Designing a minibinder against a Raineyella glutaredoxin family protein

The chemical problem at this site was how to cover greasy side chains set among charged groups and exposed loop backbone. Covering the first favors close nonpolar contact, while the others need polar partners to replace the water they lose. The target was a glutaredoxin family protein from Raineyella, and the binder a helical chain of 73 residues. All structures and binding effects described here were computed, not measured.

Target sequence: MTPRWIPRWGRGDAPSAGSEEHAGGTPTGARVRVLSRVGCHLCDDLLVVVDEVCRRRQEAYDVTDVDDDPALRARYGDLVPVVFVDGAQFATWRVDAAALDAALSQPRQGVR

Starting binder: SNDEEIEAFAKKLVEEHPDATENYGTSEFKEYHIERHGGKQPTEEEIAANLKEVKKFKKAYRKAKAEYKAANQ

Predicted starting complex, target first:
């Protein structure tokens, strides 16, 4: 199928071997997490916005394929794409660039 | 009706993109639905309503794929 989306900025280096990850938390400590799926055009379009805003803010983000984790697929498979900021669900299907930028301009909050 | 519209959209997607996956088709349907409602960030209520339509779309899409494959060997 189509190439997997791989962010050029803010990619985490830490493997999550043996760790159970909360849907809102990131394996790299990044402020932003996007739940995505292979072949999802809406997901790819949302990630363009996330990449632009995060790059501008010099913030890392993580992209997680929900199909790699049965728990994430069960809970979020029909909701992708989903954006989490600081561990809280921020947006679903579309994200407003100005809103995301404003959220990232504030100190880190509510990390779990 | 909404069901007839969903079935027609699914059939059109299959005819235009016969090799595309269900993930592609579902994302196109979500985008279509969002654009029909103004193209803005959907509310929780709009997402819940759209999820019901997405489920109907998936069933229609699978049926359309099977019919296309049967007709085209």
């Amino acid at each position: 199928m189509t190439p997997r989306w791989i962010p050029r900025w803010g990619r985490g280096d830490a493997p999550s071997a043996g760790s159970e990850e909360h849907a809102g938390g990131t394996p790299t400590g990044a402020r932003v997490r996007v739940l995505s799926r292979v072949g999802c055009h809406l997901c790819d379009d949302l990630l363009v916005v996330v990449d632009e805003v995060c790059r501008r803010r010099q913030e890392a983000y993580d992209v997680t394929d929900v199909d790699d984790d049965p728990a994430l697929r069960a809970r979020y498979g029909d909701l992708v794409p989903v954006v989490f900021v600081d561990g809280a669900q921020f947006a679903t299907w579309r994200v407003d660039a100005a809103a995301l930028d404003a959220a990232l301009s504030q100190p880190r909050q509510g990390v779990r | 009706s909404n069901d007839e519209e969903i079935e027609a959209f699914a059939k059109k997607l299959v005819e235009e993109h016969p090799d595309a996956t269900e993930n592609y088709g579902t994302s196109e349907f979500k985008e279509y639905h969002i654009e029909r409602h103004g193209g803005k960030q959907p509310t929780e209520e709009e997402i819940a309503a759209n999820l019901k339509e997405v489920k109907k779309f998936k069933k229609a899409y699978r049926k359309a794929k099977a019919e296309y494959k049967a007709a085209n060997q």

At the start, the binder's second helix ran from the target's R37–H41 stretch across L42 and W93 to R94. The following loop hydrogen-bonded to the backbone of target T92, R94 and V95, and the third helix reached target D78 and L79. Each variant was made from the running best and compared with it. Substitutions always refer to the binder.

Variant 1. With S27T+K30S+L51F+K58R, predicted affinity was lower, and the running best stood. Binder S27 had hydrogen-bonded to the backbone of target H41, and K30 to that of D78 and V80. In a different pose, T27 had no stable partner and S30 only grazed target I6. Binder F51 and R58 left target D78 for R55 and D51, respectively. A serine is too short to span the distance a lysine does, which may have helped dislodge the helix.

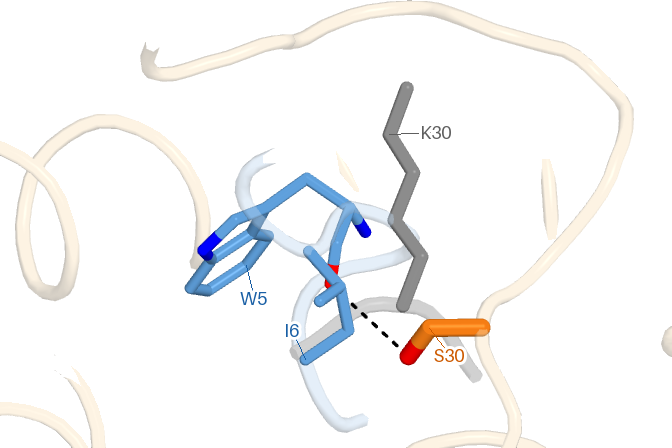
K30S near target W5 and I6, with the old binder laid onto the new pose; the old side chain is gray, the new one orange and target residues blue. Each close-up shows one of several predicted models, with close polar atoms joined by dashes; the discussion ignores those that don't recur across predictions.

Variant 2. N23S+I34M+V54A was predicted to be severely damaging, and no reliable placement emerged. Binder N23 had lain against target R37 and G39 while hydrogen-bonding to the V38 backbone, and I34 and V54 had both touched target W93. Shortening two side chains and making the third more flexible plausibly loosened both ends of the interface.

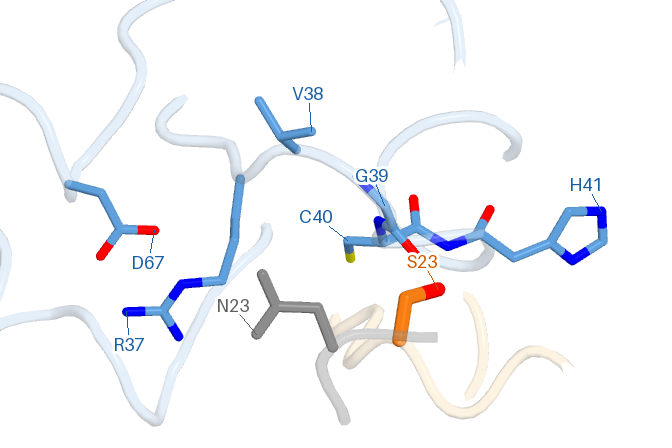
N23S near target R37, V38 and G39, with the variant laid onto the earlier pose.

Variant 3. T21V+K30R+K55Y+K58R weakened the modelled interaction, and the pose changed. Binder R30 merely brushed target Q58, leaving the backbone site that lysine had occupied. Binder V21 met target A17, P27 and D62, while Y55 and R58 gathered at target D51. Keeping the positive charges at 30 and 58 was not enough to hold the original arrangement in this combination.

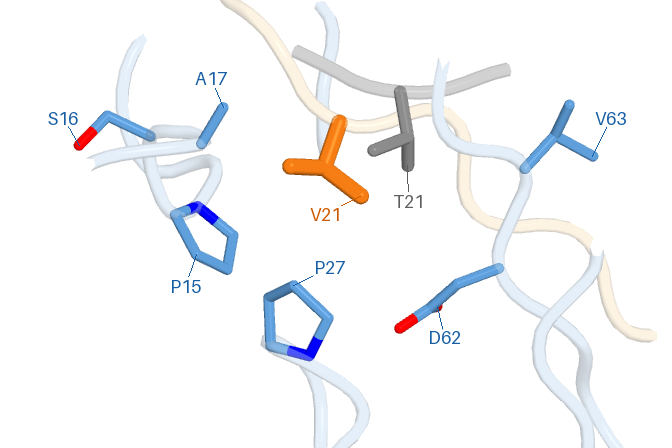
T21V near target A17, P27 and D62, with the old binder laid onto the new pose.

Variant 4. Y24F+Q41A raised predicted affinity sharply and became the running best. Binder F24 kept the backbone hydrogen bond to target G39 and added contact with H41. In the binder's loop, A41 rested against target R94, giving up the glutamine's hydrogen bonds to the T92, R94 and V95 backbone. Binder H33 also reached target W93 and V54 reached D78, although I47 left T92. A smaller loop residue may have let the binder settle more comfortably, but the two substitutions were not separated.

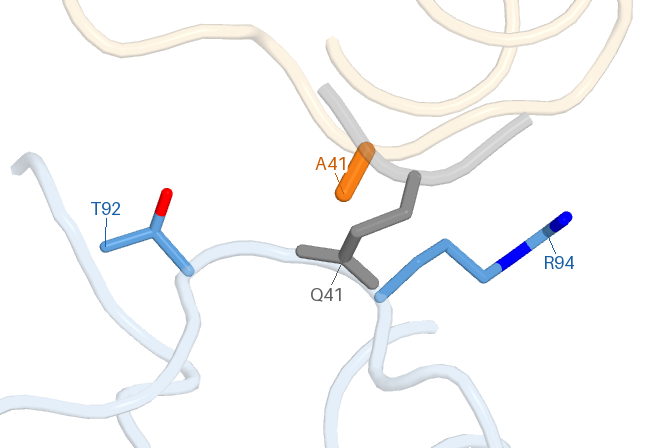
Q41A beside target T92 and R94, with the old binder laid onto the new pose.

Variant 5. For E5Q+S27G+Y32E+A41K, predicted affinity fell steeply, and the binder could not be placed with confidence. Binder E5 and Y32 had had no regular target partners. Glycine removed the serine hydroxyl beside target H41 and could have destabilized the helix, while lysine brought a long, positive side chain to a position facing target R94.

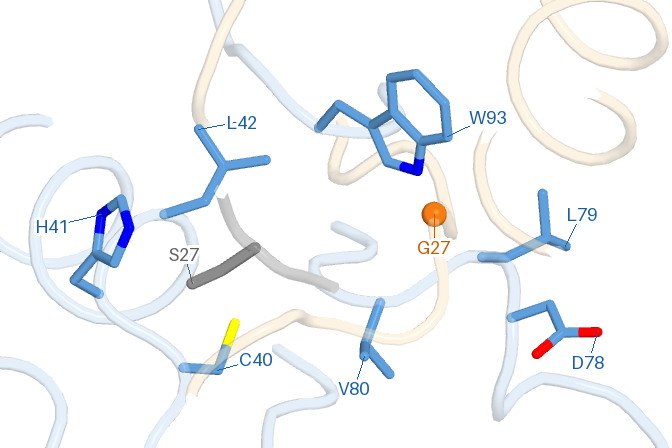
S27G near target C40, H41 and L42, with the variant laid onto the earlier pose.

Variant 6. A20R+H33L+E53D was expected to enhance affinity, and all three were carried forward. Binder positions 20 and 53 had no lasting target contact before or after. L33 lay against target W93 as histidine had, and a nonpolar leucine plausibly suited the indole better. Binder I47 gained target T92 and W93, and A41 gained V95, though S27 lost a hydrogen bond to H41 and V54 left D78.

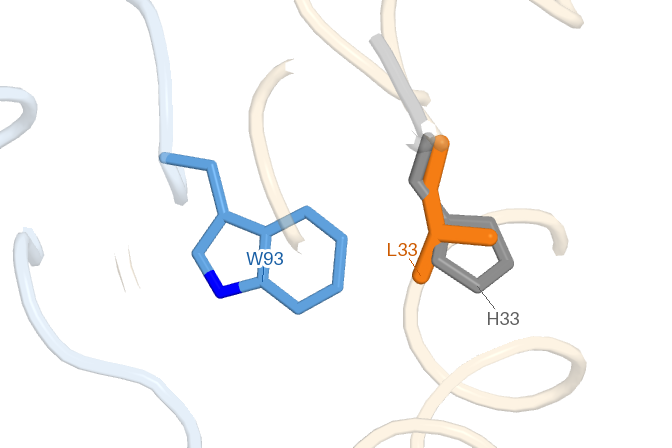
H33L beside target W93.

Variant 7. R20A+F24E+E28S was predicted to be tolerated, with essentially no change, so the running best stayed; this variant also included Y61W.

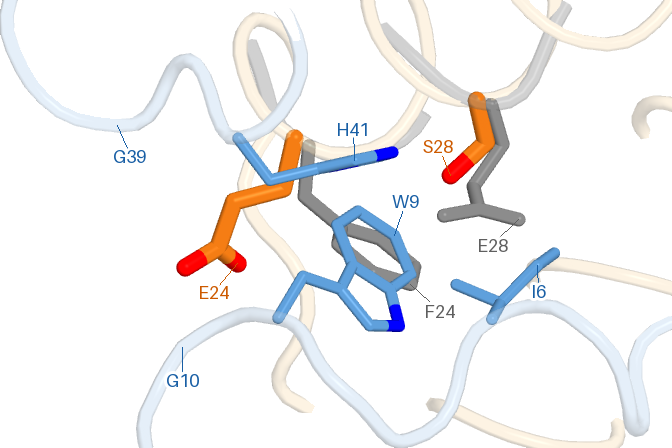
F24E and E28S near target W9, G39 and H41, with the old binder laid onto the new pose.

Variant 8. K30D+E31F made the modelled interaction much weaker and left no trustworthy pose. Binder K30 had stretched across target L42 and W93 to the backbone of D78 and V80. Aspartate is shorter, oppositely charged and unable to donate to backbone carbonyls. Phenylalanine, meanwhile, could not replace the salt bridge between binder E31 and target R94. Either change could account for the result.

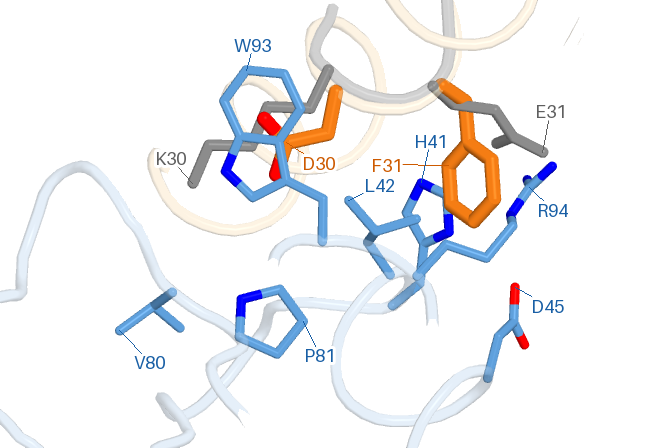
K30D and E31F near target L42, V80, W93 and R94, with the variant laid onto the earlier pose.

Variant 9. Predicted affinity decreased greatly with E31D+L51A. Binder D31 still formed the salt bridge to target R94, but A51 lost the leucine's contact with target D78 and L79. Binder K58 also came near the like-charged target R37. The loss of nonpolar bulk on the third helix seemed the likelier cause.

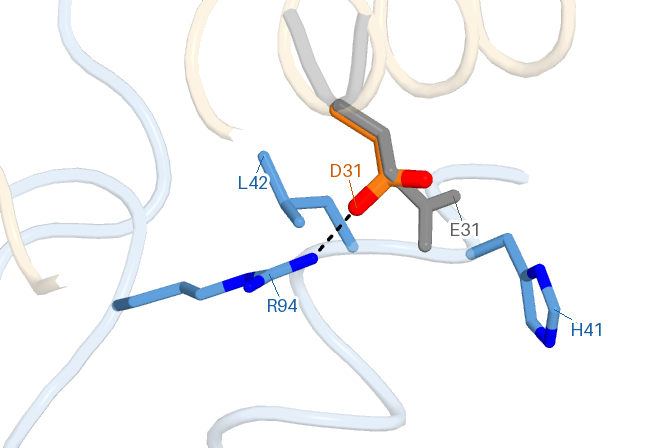
E31D near target H41, L42 and R94.

Variant 10. E31R+E35D+P42E+K55E was expected to reduce affinity substantially. Binder R31 found a salt bridge with target D45, but neither it nor the shorter D35 paired with R94. Binder E42 lost proline's contact with target W93, and E55 turned an attraction to target D78 into a like-charge encounter. Binder A41 and I47 shed contacts too. The new ion pair apparently could not repay these losses.

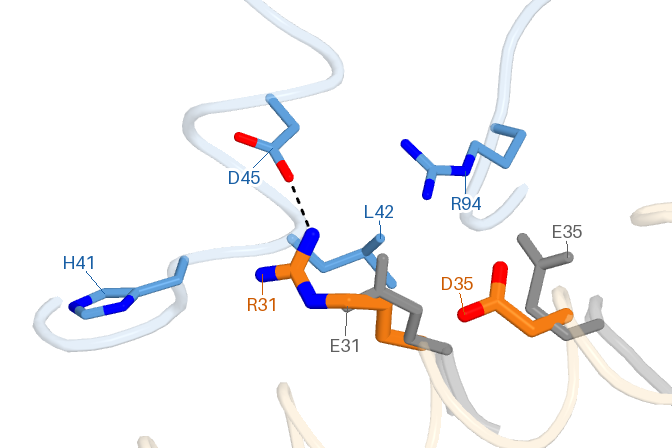
E31R and E35D near target D45 and R94.

Variant 11. With E28G+E31S+L33F+L51G, predicted affinity was far lower, and no dependable complex was found. The substitutions removed the binder side chains that had engaged target H41, R94, and D78 and L79, and put a larger ring beside W93. The new glycines may also have weakened both helices.

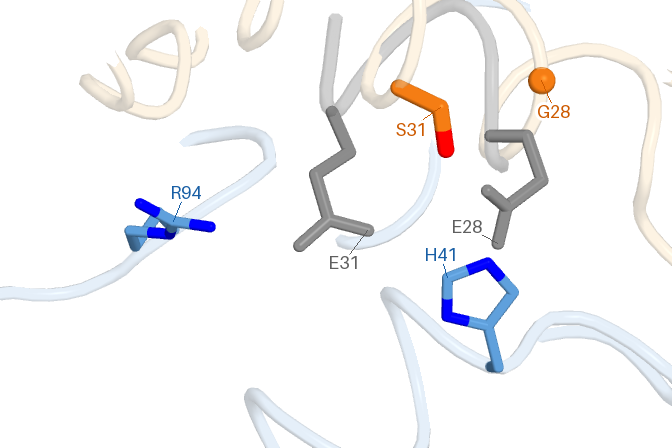
E31S and E28G near target H41 and R94, with the variant laid onto the earlier pose.

Variant 12. E35V+A41V+P42Y was predicted to be highly damaging. Binder E35 had paired with target R94, A41 had touched R94 and V95, and P42 had touched W93. None of the replacements held a steady contact. Valine could not offer a charge, and the larger residues may have distorted a loop that fitted closely with alanine and proline.

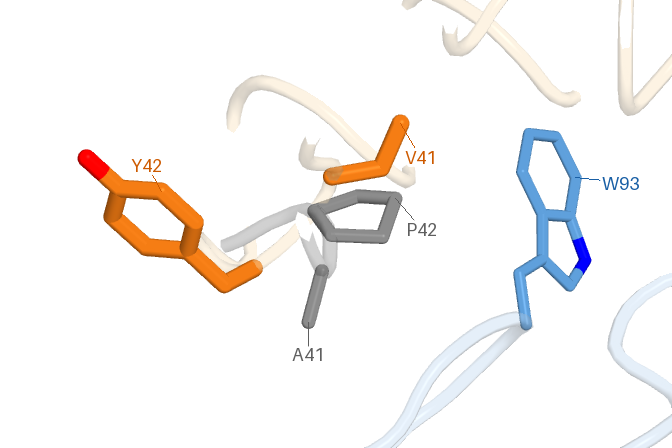
A41V and P42Y near target W93, with the old binder laid onto the new pose.

Variant 13. L33H+A41Q+D53E, all returns to starting residues, lowered predicted affinity markedly. Binder H33 only skimmed target W93, and E53 stayed out of contact. Binder Q41 touched target A91 and R94 and hydrogen-bonded to the T92 backbone, but no longer met V95. This supported leucine at 33 and alanine at 41 without apportioning the credit, and showed that an added hydrogen bond need not improve a prediction.

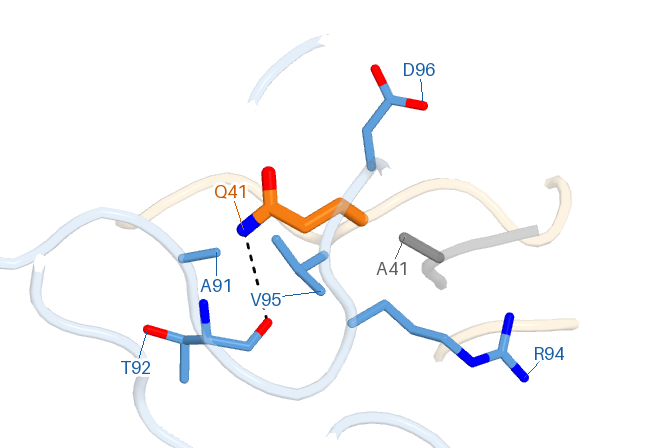
A41Q beside target A91, T92, R94 and V95.

Variant 14. The modelled interaction became far weaker with K30R+K58H, and the pose was uncertain. Arginine's broad guanidinium may not have fitted where the amine of binder K30 met the backbone of target D78 and V80. Histidine, shorter and mostly neutral, was also a poor candidate to maintain the salt bridge from binder K58 to target D78.

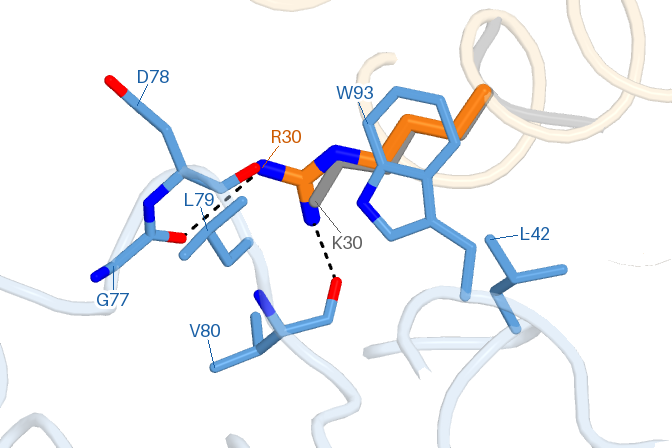
K30R near target L42, D78, V80 and W93.

Variant 15. F24N+S27L+K30Y brought a large decrease in predicted affinity, with no credible placement. Binder F24 had bonded to target G39 through its backbone, which asparagine could in principle also do. More suspect were leucine, bulky and lacking a hydroxyl where binder S27 had met the target's H41 backbone, and tyrosine, a rigid ring in place of the slender K30.

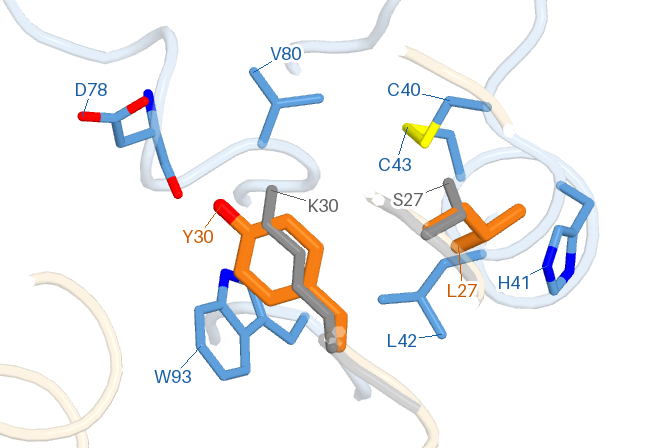
K30Y and S27L near target H41, L42, V80 and W93, with the variant laid onto the earlier pose.

Variant 16. S27R+I34W+I47V+K55N was expected to reduce affinity drastically, and the model could not settle on a pose. Large side chains replaced binder S27 beside target H41, and I34 among L42, W93 and R94, so crowding was plausible. The other substitutions trimmed the residue touching target T92 and W93 and removed a charge paired with D78.

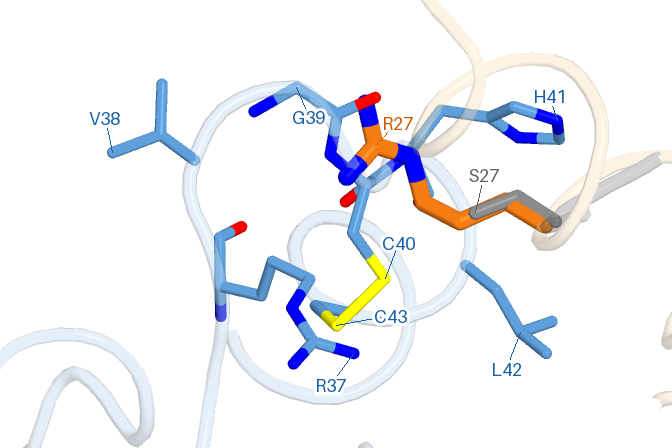
S27R near target C40, H41 and L42, with the variant laid onto the earlier pose.

Variant 17. Predicted affinity increased with F24Y+E28D+N50G+L51I, which became the running best. Binder Y24 kept the backbone bond to target G39 and leaned on H41. The shorter D28 retained a hydrogen bond to target H41 and added one involving backbone, while binder S27 gained target L42. Binder I51 preserved contact with target D78 and L79, though G50 scarcely reached W93 and A41 left V95. A closer fit around target H41 may explain the gain. Tyrosine's return also suggested that Q41A had mattered more than Y24F in variant 4.

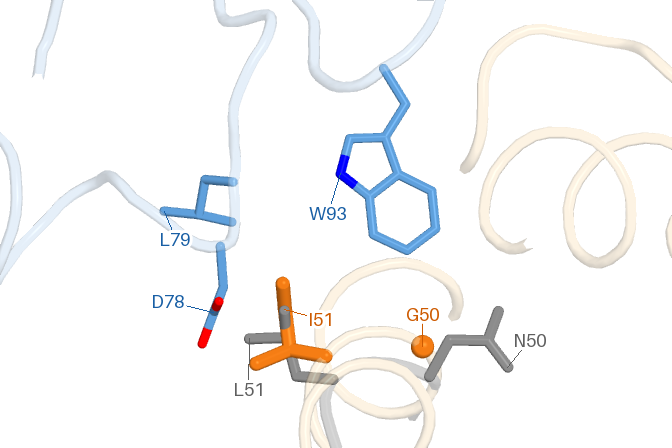
L51I and N50G near target D78, L79 and W93.

Variant 18. With I34F+P42K, predicted affinity was much lower. Binder F34 touched target R94 but lost isoleucine's contacts with L42 and W93, and K42 lost proline's contact with W93. Binder G39 no longer hydrogen-bonded to target R94, and I47 left T92 and W93. New contacts from binder Y24 to target H41 and from K55 to D78 did not compensate. The ring or the altered loop may have pried this end away.

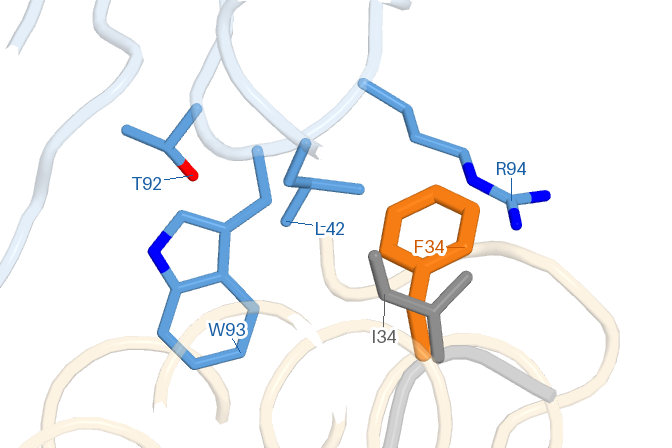
I34F near target L42, W93 and R94.

The best design overall was variant 17, with a confidently modelled interface and far higher predicted affinity than the start. It carried A20R+E28D+H33L+Q41A+N50G+L51I+E53D.

Final binder: SNDEEIEAFAKKLVEEHPDRTENYGTSDFKEYLIERHGGKAPTEEEIAAGIKDVKKFKKAYRKAKAEYKAANQ

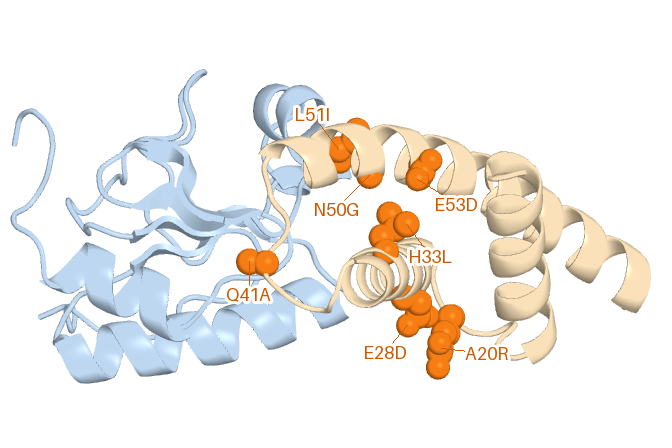
The final complex, with the target pale blue, the binder pale orange and side chains that differ from the start as orange spheres.

Because substitutions came in groups, the preferences at single positions remained inferences. The predictions favored surrounding target W93 with compact nonpolar side chains: binder L33, I34, P42, I47 and V54, with I34 also covering target L42. They favored leucine or isoleucine at binder 51 against target L79, and a small alanine at 41.

On the polar side, they favored lysine at binder 30 to reach the backbone of target D78 and V80, glutamates at 31 and 35 for target R94, and lysines at 55 and 58 for target D78. Along the target's R37–H41 stretch, they favored binder N23, a small hydroxyl-bearing S27 and an acid at 28, while position 24 accepted varied side chains. The changes to avoid, by these predictions, were replacing binder K30 or S27, putting aromatic rings at 34, enlarging 41, removing P42, stripping the bulk from 51, and reversing the charges that face target R94 and D78.